# A helical minibinder against a bacterial L-2-amino-thiazoline-4-carboxylic acid hydrolase

The surface this binder covers on L-2-amino-thiazoline-4-carboxylic acid hydrolase is mostly helical and rich in leucine and methionine, with a polar and aromatic loop along one edge. The binder, 77 residues in four helices, meets it mainly with the first three. All structures and binding outcomes here are computed, and none is measured.

Target sequence: MKKFSKRKTNYTTEGQENLAKSALISQTRTNPYTWKFDYIKGKNNNEYTAIFKTCGICKLMNELNLTEYIPALCSLDYVMAEMNNTTFTREYTLASGGPYCDCHYNHRN

Starting binder: MTFEEFKKVAEKVKNDYAKDKDDPEKKKMLYYAAMLQVLAQQYGSDDGMTVFAKAKTDEELEELEKFMEKEMDKYEQ

The predicted pose of the binder on its target:
Amino acid sequence: MKKFSKRKTNYTTEGQENLAKSALISQTRTNPYTWKFDYIKGKNNNEYTAIFKTCGICKLMNELNLTEYIPALCSLDYVMAEMNNTTFTREYTLASGGPYCDCHYNHRN
Amino acid sequence: MTFEEFKKVAEKVKNDYAKDKDDPEKKKMLYYAAMLQVLAQQYGSDDGMTVFAKAKTDEELEELEKFMEKEMDKYEQ
Repeated sequence: MKKFSKRKTNYTTEGQENLAKSALISQTRTNPYTWKFDYIKGKNNNEYTAIFKTCGICKLMNELNLTEYIPALCSLDYVMAEMNNTTFTREYTLASGGPYCDCHYNHRN
Repeated sequence: MTFEEFKKVAEKVKNDYAKDKDDPEKKKMLYYAAMLQVLAQQYGSDDGMTVFAKAKTDEELEELEKFMEKEMDKYEQ
């Protein structure tokens, strides 16, 4: 029985190119509960920044009257980054009234 | 990420932020919301968001969970 490949890592040249394409595609999505973001290339393939102008989960949770749980979902970003051996930092969030979510990723080899 | 690891992450988020006194239905919704966010972060998929927004019954939420499991199966192998 053959195994299928896992999703390619973000931290290769191809991975960064795919992130840039995903950012462009995100601007065209019509789903009201989506994440639209801009991609900013880092110094090398181990780092990048995603600037989120919309947060699909914030919109959804607010509509479901679950606003009190949005901080839990924002905390998930740190959990997922750590599982991928990646240092994640962020100064602003849309959830807290900021102008965007500035998601900075630095993959630890 | 395996589907079991995926569920563990969602369960952890629910347990860390929901209190025993919280409405059980709201706690269930937080669990599914965490799963949907993981799908978006790992696979770039927002396909389940509209389904979740419209789900009215436990049966519809169960179908959403099955959808998410199928999405994860592509990558467990």

Each mutant is built on the current lead, initially the starting binder, and its mutations are carried forward only if it becomes the new lead.

## The central helix and its flanks

For p.Gln37Lys + p.Gln41Met, predicted binding shows a gain over the starting binder. Lys37 keeps the glutamine's hydrogen bond to the backbone of target Leu73 and adds a salt bridge to target Asp77. Met41 gives up a hydrogen bond to that aspartate and settles against target Trp35, Phe52 and Met80. The two look complementary, one serving the charge and the other the nonpolar surface, and this becomes the current lead.

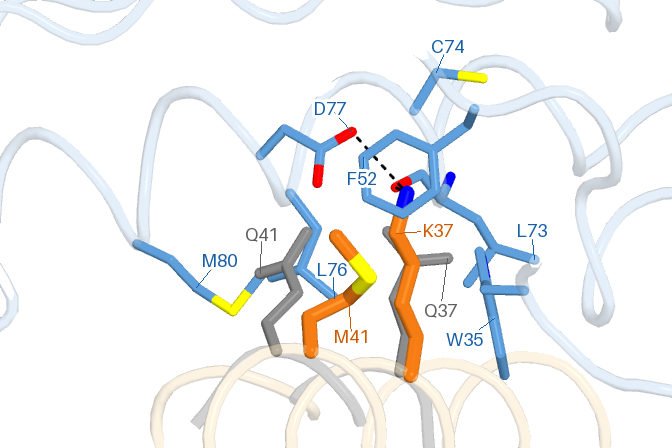
p.Gln37Lys + p.Gln41Met near target Trp35, Phe52, Leu73, Asp77 and Met80, with old side chains gray, new ones orange and target residues blue. Each close-up shows one of several predicted models, with close polar atoms joined by dashes; the description keeps to bonds found in a majority of the models.

With p.Ala33Leu + p.Gln42Met + p.Glu76Asp, the current lead is expected to remain the better binder. Leu33 reaches target Ile57 and Leu60 but leaves Leu73, as does binder Leu30, so the extra bulk may unseat the helix. Met42 still meets target Met80, while Asp76 loses the backbone hydrogen bonds to target Ser5.

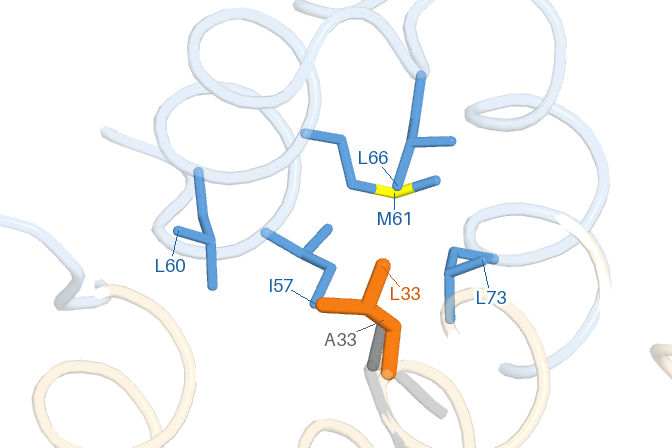
p.Ala33Leu among target Ile57, Leu60, Met61, Leu66 and Leu73.

When p.Met1Phe + p.Tyr75Arg is modeled, the complex is destabilized. Phe1 lies against target Met83 as the methionine does, and position 75 has no lasting contact either way. The contacts do not explain this loss.

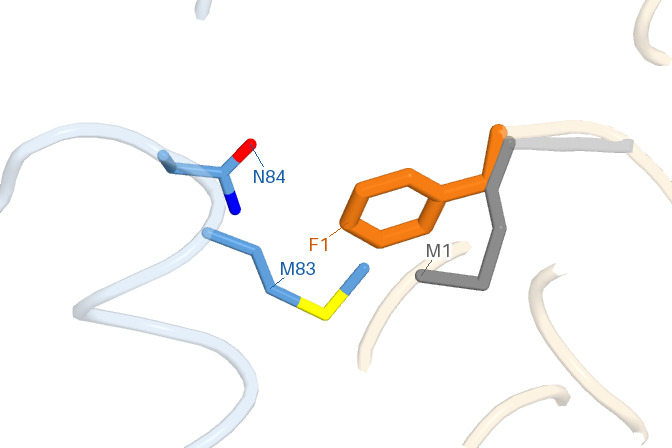
p.Met1Phe beside target Met83 and Asn84.

Computationally, the binder carrying p.Thr2Ser + p.Phe6Met + p.Thr50Ile binds more favorably and becomes the current lead. Ile50 rests against target Asn31, which the threonine only grazes, and binder Asp46 gains a hydrogen bond to the same residue. Positions 2 and 6 stay off the target, though they could act through the binder's fold.

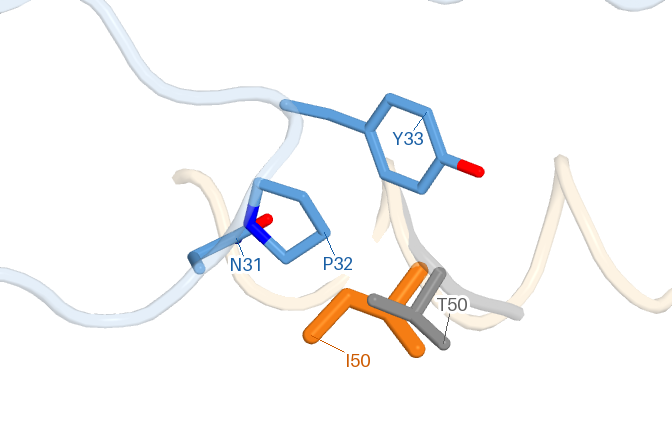
p.Thr50Ile beside target Asn31, Pro32 and Tyr33.

If p.Val38Pro + p.Gln77Asn is made, binding is likely to be comparable. Proline usually strains a helix, yet here it preserves the valine's contacts with target Leu76 and Met80. Residue 77 only brushes the target's N-terminal segment in either form.

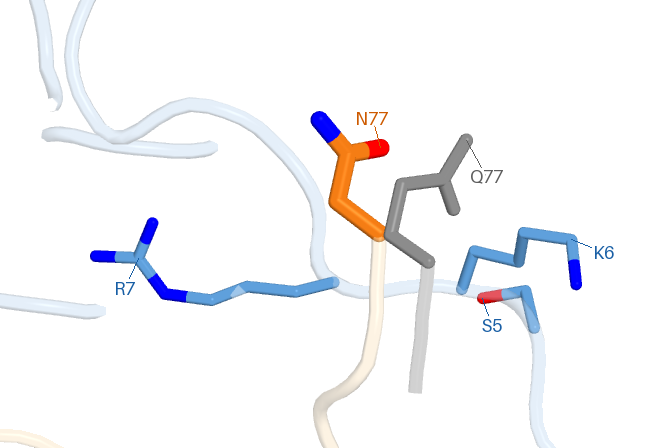
p.Gln77Asn near target Ser5, Lys6 and Arg7.

For p.Met41Leu + p.Gln77Leu, the prediction is parity with the current lead. Leu41 loses target Met80 but holds Trp35 and Phe52, suggesting that another sizable hydrophobe can serve here. Leu77 remains peripheral.

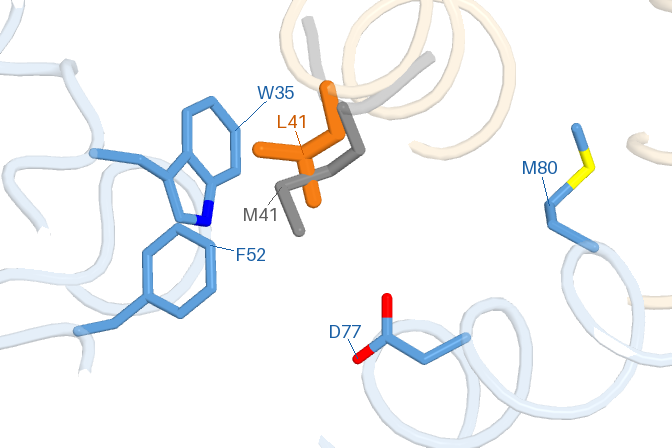
p.Met41Leu with target Trp35, Phe52, Asp77 and Met80.

Against p.Ala40Pro + p.Met41Gln + p.Asp47Glu, the current lead is predicted to stay ahead. Pro40 loses the alanine's contact with target Trp35, and polar Gln41 gives up the methionine's packing against target Trp35, Phe52 and Met80. Glu47, like the aspartate, merely skims target Asn31. Uncovering the tryptophan is a plausible cost.

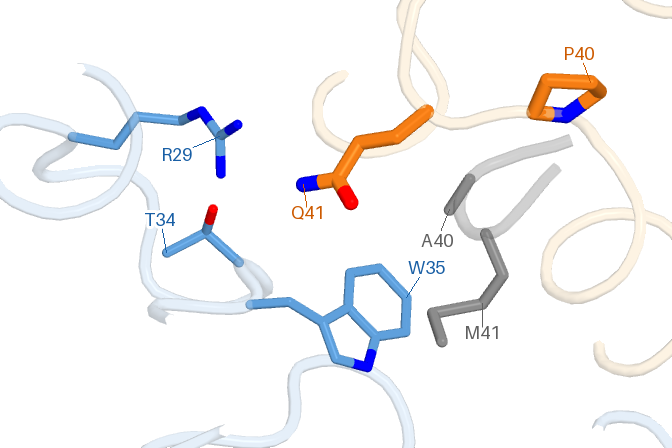
p.Met41Gln + p.Ala40Pro near target Arg29, Thr34 and Trp35, with the old binder laid onto the new pose.

## The leucine-rich surface and the Asn31 loop

Modeling p.Phe52Met + p.Lys74Gly + p.Glu76Met leaves the complex about as stable. Binder Met52 covers target Leu60 and Leu64 as the ring does, so nonpolar bulk seems sufficient. Gly74 drops only glancing contacts, and Met76 exchanges a hydrogen bond to target Ser5 for contact with Arg7.

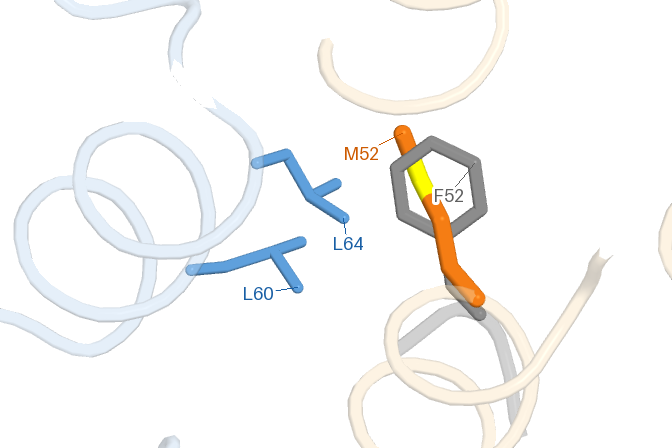
p.Phe52Met against target Leu60 and Leu64.

The binder carrying p.Leu30Asn + p.Met41Ala + p.Gln42Met is computed to bind far less favorably than the current lead. Asn30 retains target Tyr69 but loses Ala72 and Leu73, and Ala41 cannot reach target Trp35 or Phe52. Met42 stays on target Met80. Stripping nonpolar bulk from separate patches probably explains the large drop, though the shares cannot be separated.

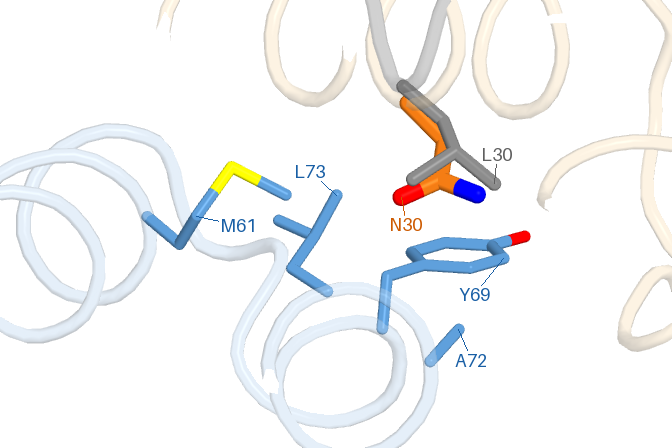
p.Leu30Asn with target Met61, Tyr69, Ala72 and Leu73.

With p.Met29Leu + p.Ile50Thr, binding is likely to be much the same. Leu29 takes over the contact with target Leu66. Restoring Thr50 loosens the contact with target Asn31 and removes binder Asp46's added hydrogen bond, which cautions against crediting the earlier gain to Ile50 alone.

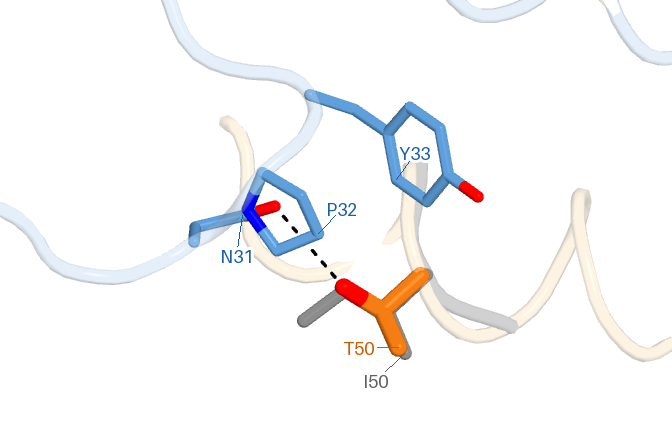
p.Ile50Thr beside target Asn31, Pro32 and Tyr33.

For p.Lys26Glu + p.Leu30Pro + p.Asp46His, predicted binding shows a large loss. Glu26 forfeits the lysine's salt bridge to target Glu68 and its contact with Leu66. Pro30 loses target Ala72 and Leu73 and may distort the helix. His46 still lies against the target loop, but without the salt bridge to Arg29 or the side-chain hydrogen bonds to Asn31 and Thr34. Any of these could contribute.

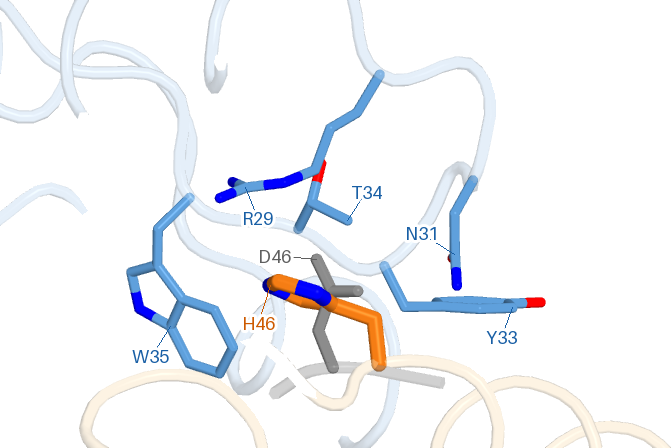
p.Asp46His with target Arg29, Asn31, Tyr33, Thr34 and Trp35.

With p.Met1Arg + p.Val13Glu, the current lead is expected to be by far the better binder. Arg1 nearly leaves target Met83. Glu13 hydrogen-bonds to target Ser75 and touches Leu76 but loses Ala72, and binder Val38 comes away from target Leu76 and Met80. Charges appear to sit poorly on this largely nonpolar face.

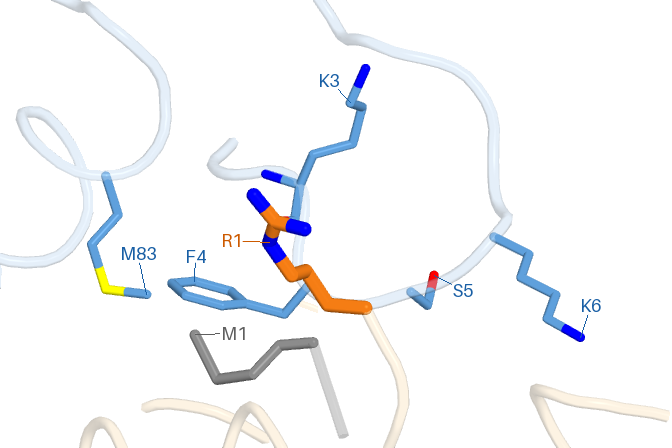
p.Met1Arg with target Met83 and the segment from Lys3 to Lys6.

When p.Val38Ile + p.Asp46Glu + p.Glu76Leu is modeled, the complex is essentially unaffected. Ile38 keeps target Leu76 and Met80, and Glu46 preserves the salt bridge to target Arg29 and the hydrogen bond to Thr34. The binder's new Leu76 loses a hydrogen bond to target Ser5 at no evident cost.

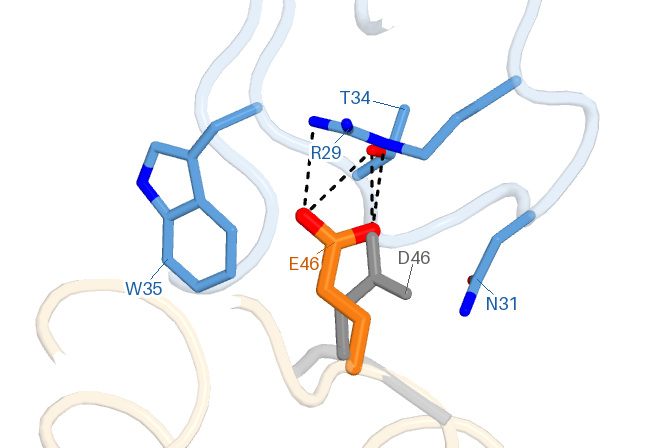
p.Asp46Glu with target Arg29, Asn31, Thr34 and Trp35.

## The Tyr69 edge, the Met80 face and the polar rim

Computationally, p.Met29Glu + p.Ala34Leu binds less favorably than the current lead. Leu34 makes fuller contact with target Leu73 and Leu76 than the alanine, while Glu29 puts a carboxylate against target Leu66. Binder Lys26 loses its salt bridge to target Glu68, and binder Asp22 its hydrogen bond to Tyr69. Either the misplaced charge or crowding could be responsible.

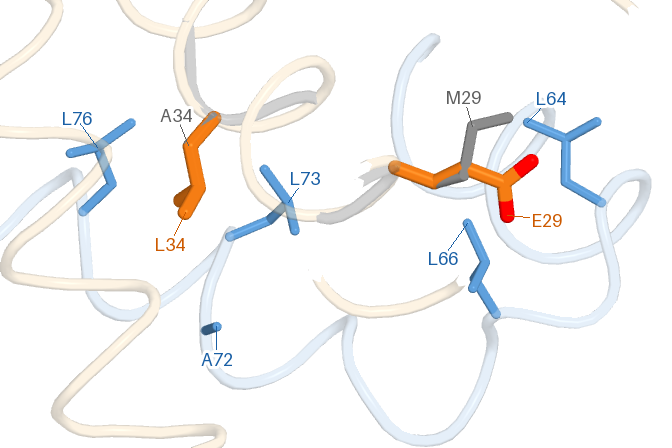
p.Ala34Leu + p.Met29Glu with target Leu64, Leu66, Ala72, Leu73 and Leu76.

If p.Lys21Leu + p.Lys26Arg + p.Gln42Tyr is made, binding is likely to be better, and this mutant becomes the current lead. Leu21 meets target Tyr69, where the lysine has no stable contact. Arg26 trades the salt bridge with target Glu68 for a hydrogen bond to the backbone of Asn65. Tyr42 keeps target Met80, adds Tyr105, and hydrogen-bonds to both Tyr105 and Asp77, a good use of a ring with a polar tip. Binder Val9 also gains target Leu76 and Val79. No single mutation can claim the gain.

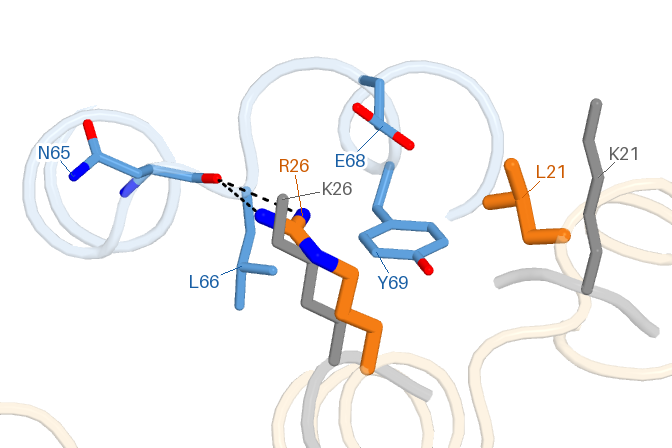
p.Lys26Arg + p.Lys21Leu with target Asn65, Leu66, Glu68 and Tyr69.

For p.Asp46Glu + p.Glu62Asp + p.Gln77Asn, the computed result is on a par with the current lead. Glu46 regains the salt bridge to target Arg29, which Asp46 lacks in this lead, and keeps the hydrogen bond to Thr34. Position 62 is off the interface, and residue 77 shifts its hydrogen bonding from the backbone of target Lys8 to that of Lys6.

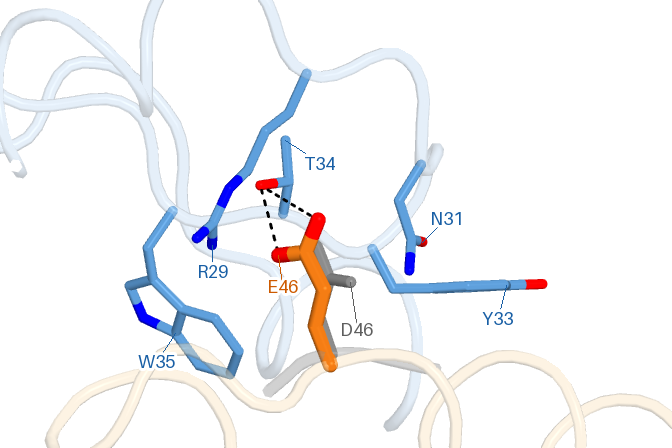
p.Asp46Glu with target Arg29, Asn31, Tyr33, Thr34 and Trp35.

The current lead is predicted to outperform p.Val9Leu + p.Lys28Arg + p.Asp46Glu. Val9 nestles among target Leu76, Val79, Met80 and Met83, whereas Leu9 only grazes Leu76 and Val79. Glu46 bridges to target Arg29 but loses Asn31, and position 28 makes no steady contact. Since Glu46 is tolerated in other mutants, suspicion falls on the leucine.

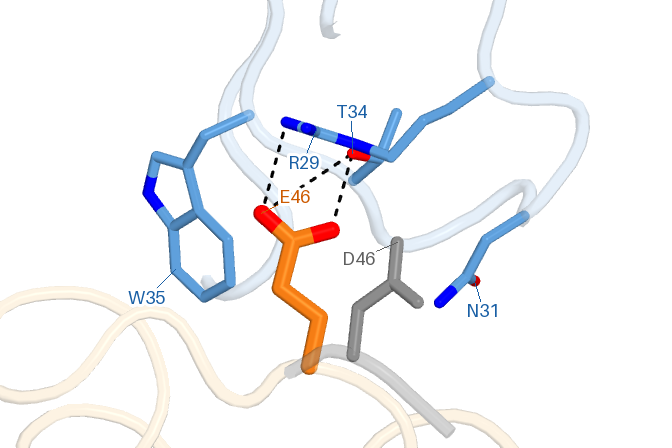
p.Asp46Glu beside target Arg29, Asn31, Thr34 and Trp35.

Modeling p.Lys28Arg + p.Tyr43Phe + p.Gln77Asn leaves the stability of the complex about unchanged. Arg28 stays clear of the target, Phe43 picks up target Arg7, and Asn77 swaps the hydrogen bond to target Lys8 for contact with Lys6. These outlying positions seem permissive.

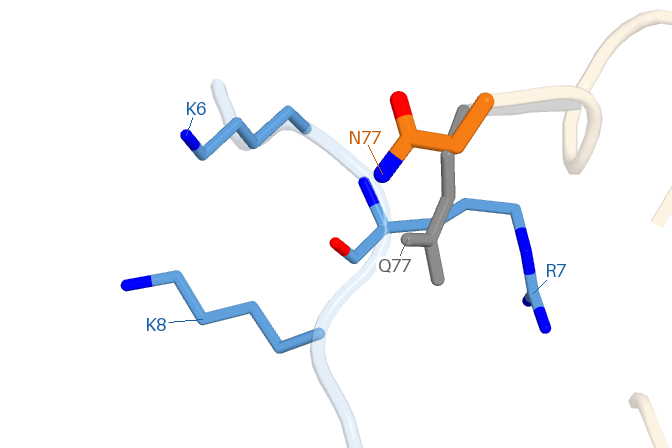
p.Gln77Asn near target Lys6, Arg7 and Lys8.

The binder carrying p.Val9Leu + p.Asp46Glu + p.Gln77Asn is computed to bind less well than the current lead. Leu9 again makes only slight contact, and binder Met1 and Lys12 lose target Met80 and Val79, respectively. Glu46 again gains target Arg29 and loses Asn31, while Asn77 has no lasting partner. Those two mutations are tolerated together alongside Val9, so the longer leucine probably disturbs the seating of the first helix.

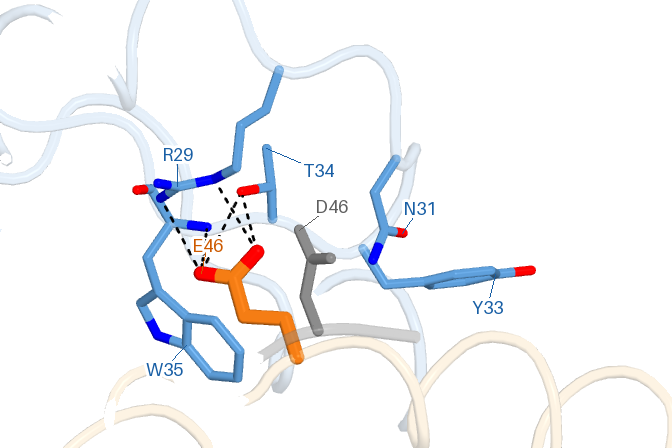
p.Asp46Glu among target Arg29, Asn31, Tyr33, Thr34 and Trp35.

## What this target wants from a binder

The best design carries p.Thr2Ser + p.Phe6Met + p.Lys21Leu + p.Lys26Arg + p.Gln37Lys + p.Gln41Met + p.Gln42Tyr + p.Thr50Ile. It is predicted to bind far better than the start, with a confidently modeled interface.

Final binder: MSFEEMKKVAEKVKNDYAKDLDDPERKKMLYYAAMLKVLAMYYGSDDGMIVFAKAKTDEELEELEKFMEKEMDKYEQ

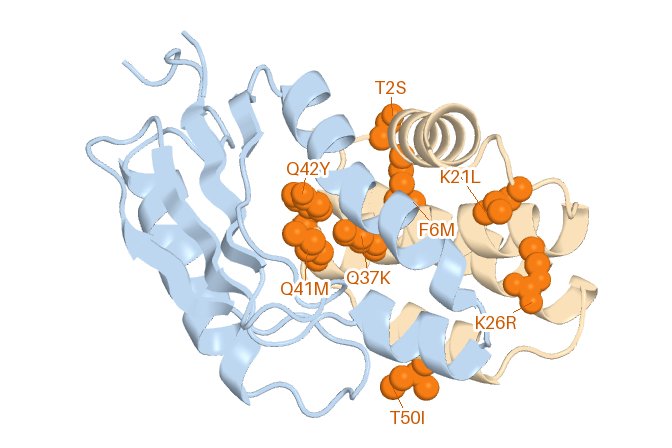
The final complex, with the target pale blue, the binder pale orange and side chains that differ from the start as orange spheres.

The predictions favor closely fitted nonpolar side chains along the target's helices: valines at binder positions 9 and 13, leucine at 21 and 30, alanine at 33, a compact hydrophobe at 38, and methionine or a similar hydrophobe at 29 and 52. Around target Trp35, they favor Ala40 and methionine or leucine at 41. Binder Met49, never varied, spans target Tyr33, Trp35, Ile57 and Leu60.

Polar groups are favored where they have partners: binder Lys37 and Tyr42 at target Asp77, arginine at binder 26 near the target's Asn65 backbone, and aspartate or glutamate at binder 46 against the Asn31 loop. The binder's last two residues tolerate varied side chains.

The models argue against charges at binder positions 1, 13 and 29, an acid at 26, extra bulk at 9, 33 and 34, proline at 30 or 40, and small or polar replacements at 30 and 41. All these mutations come in combinations, so each warning is an inference, best supported at positions 9, 30 and 41.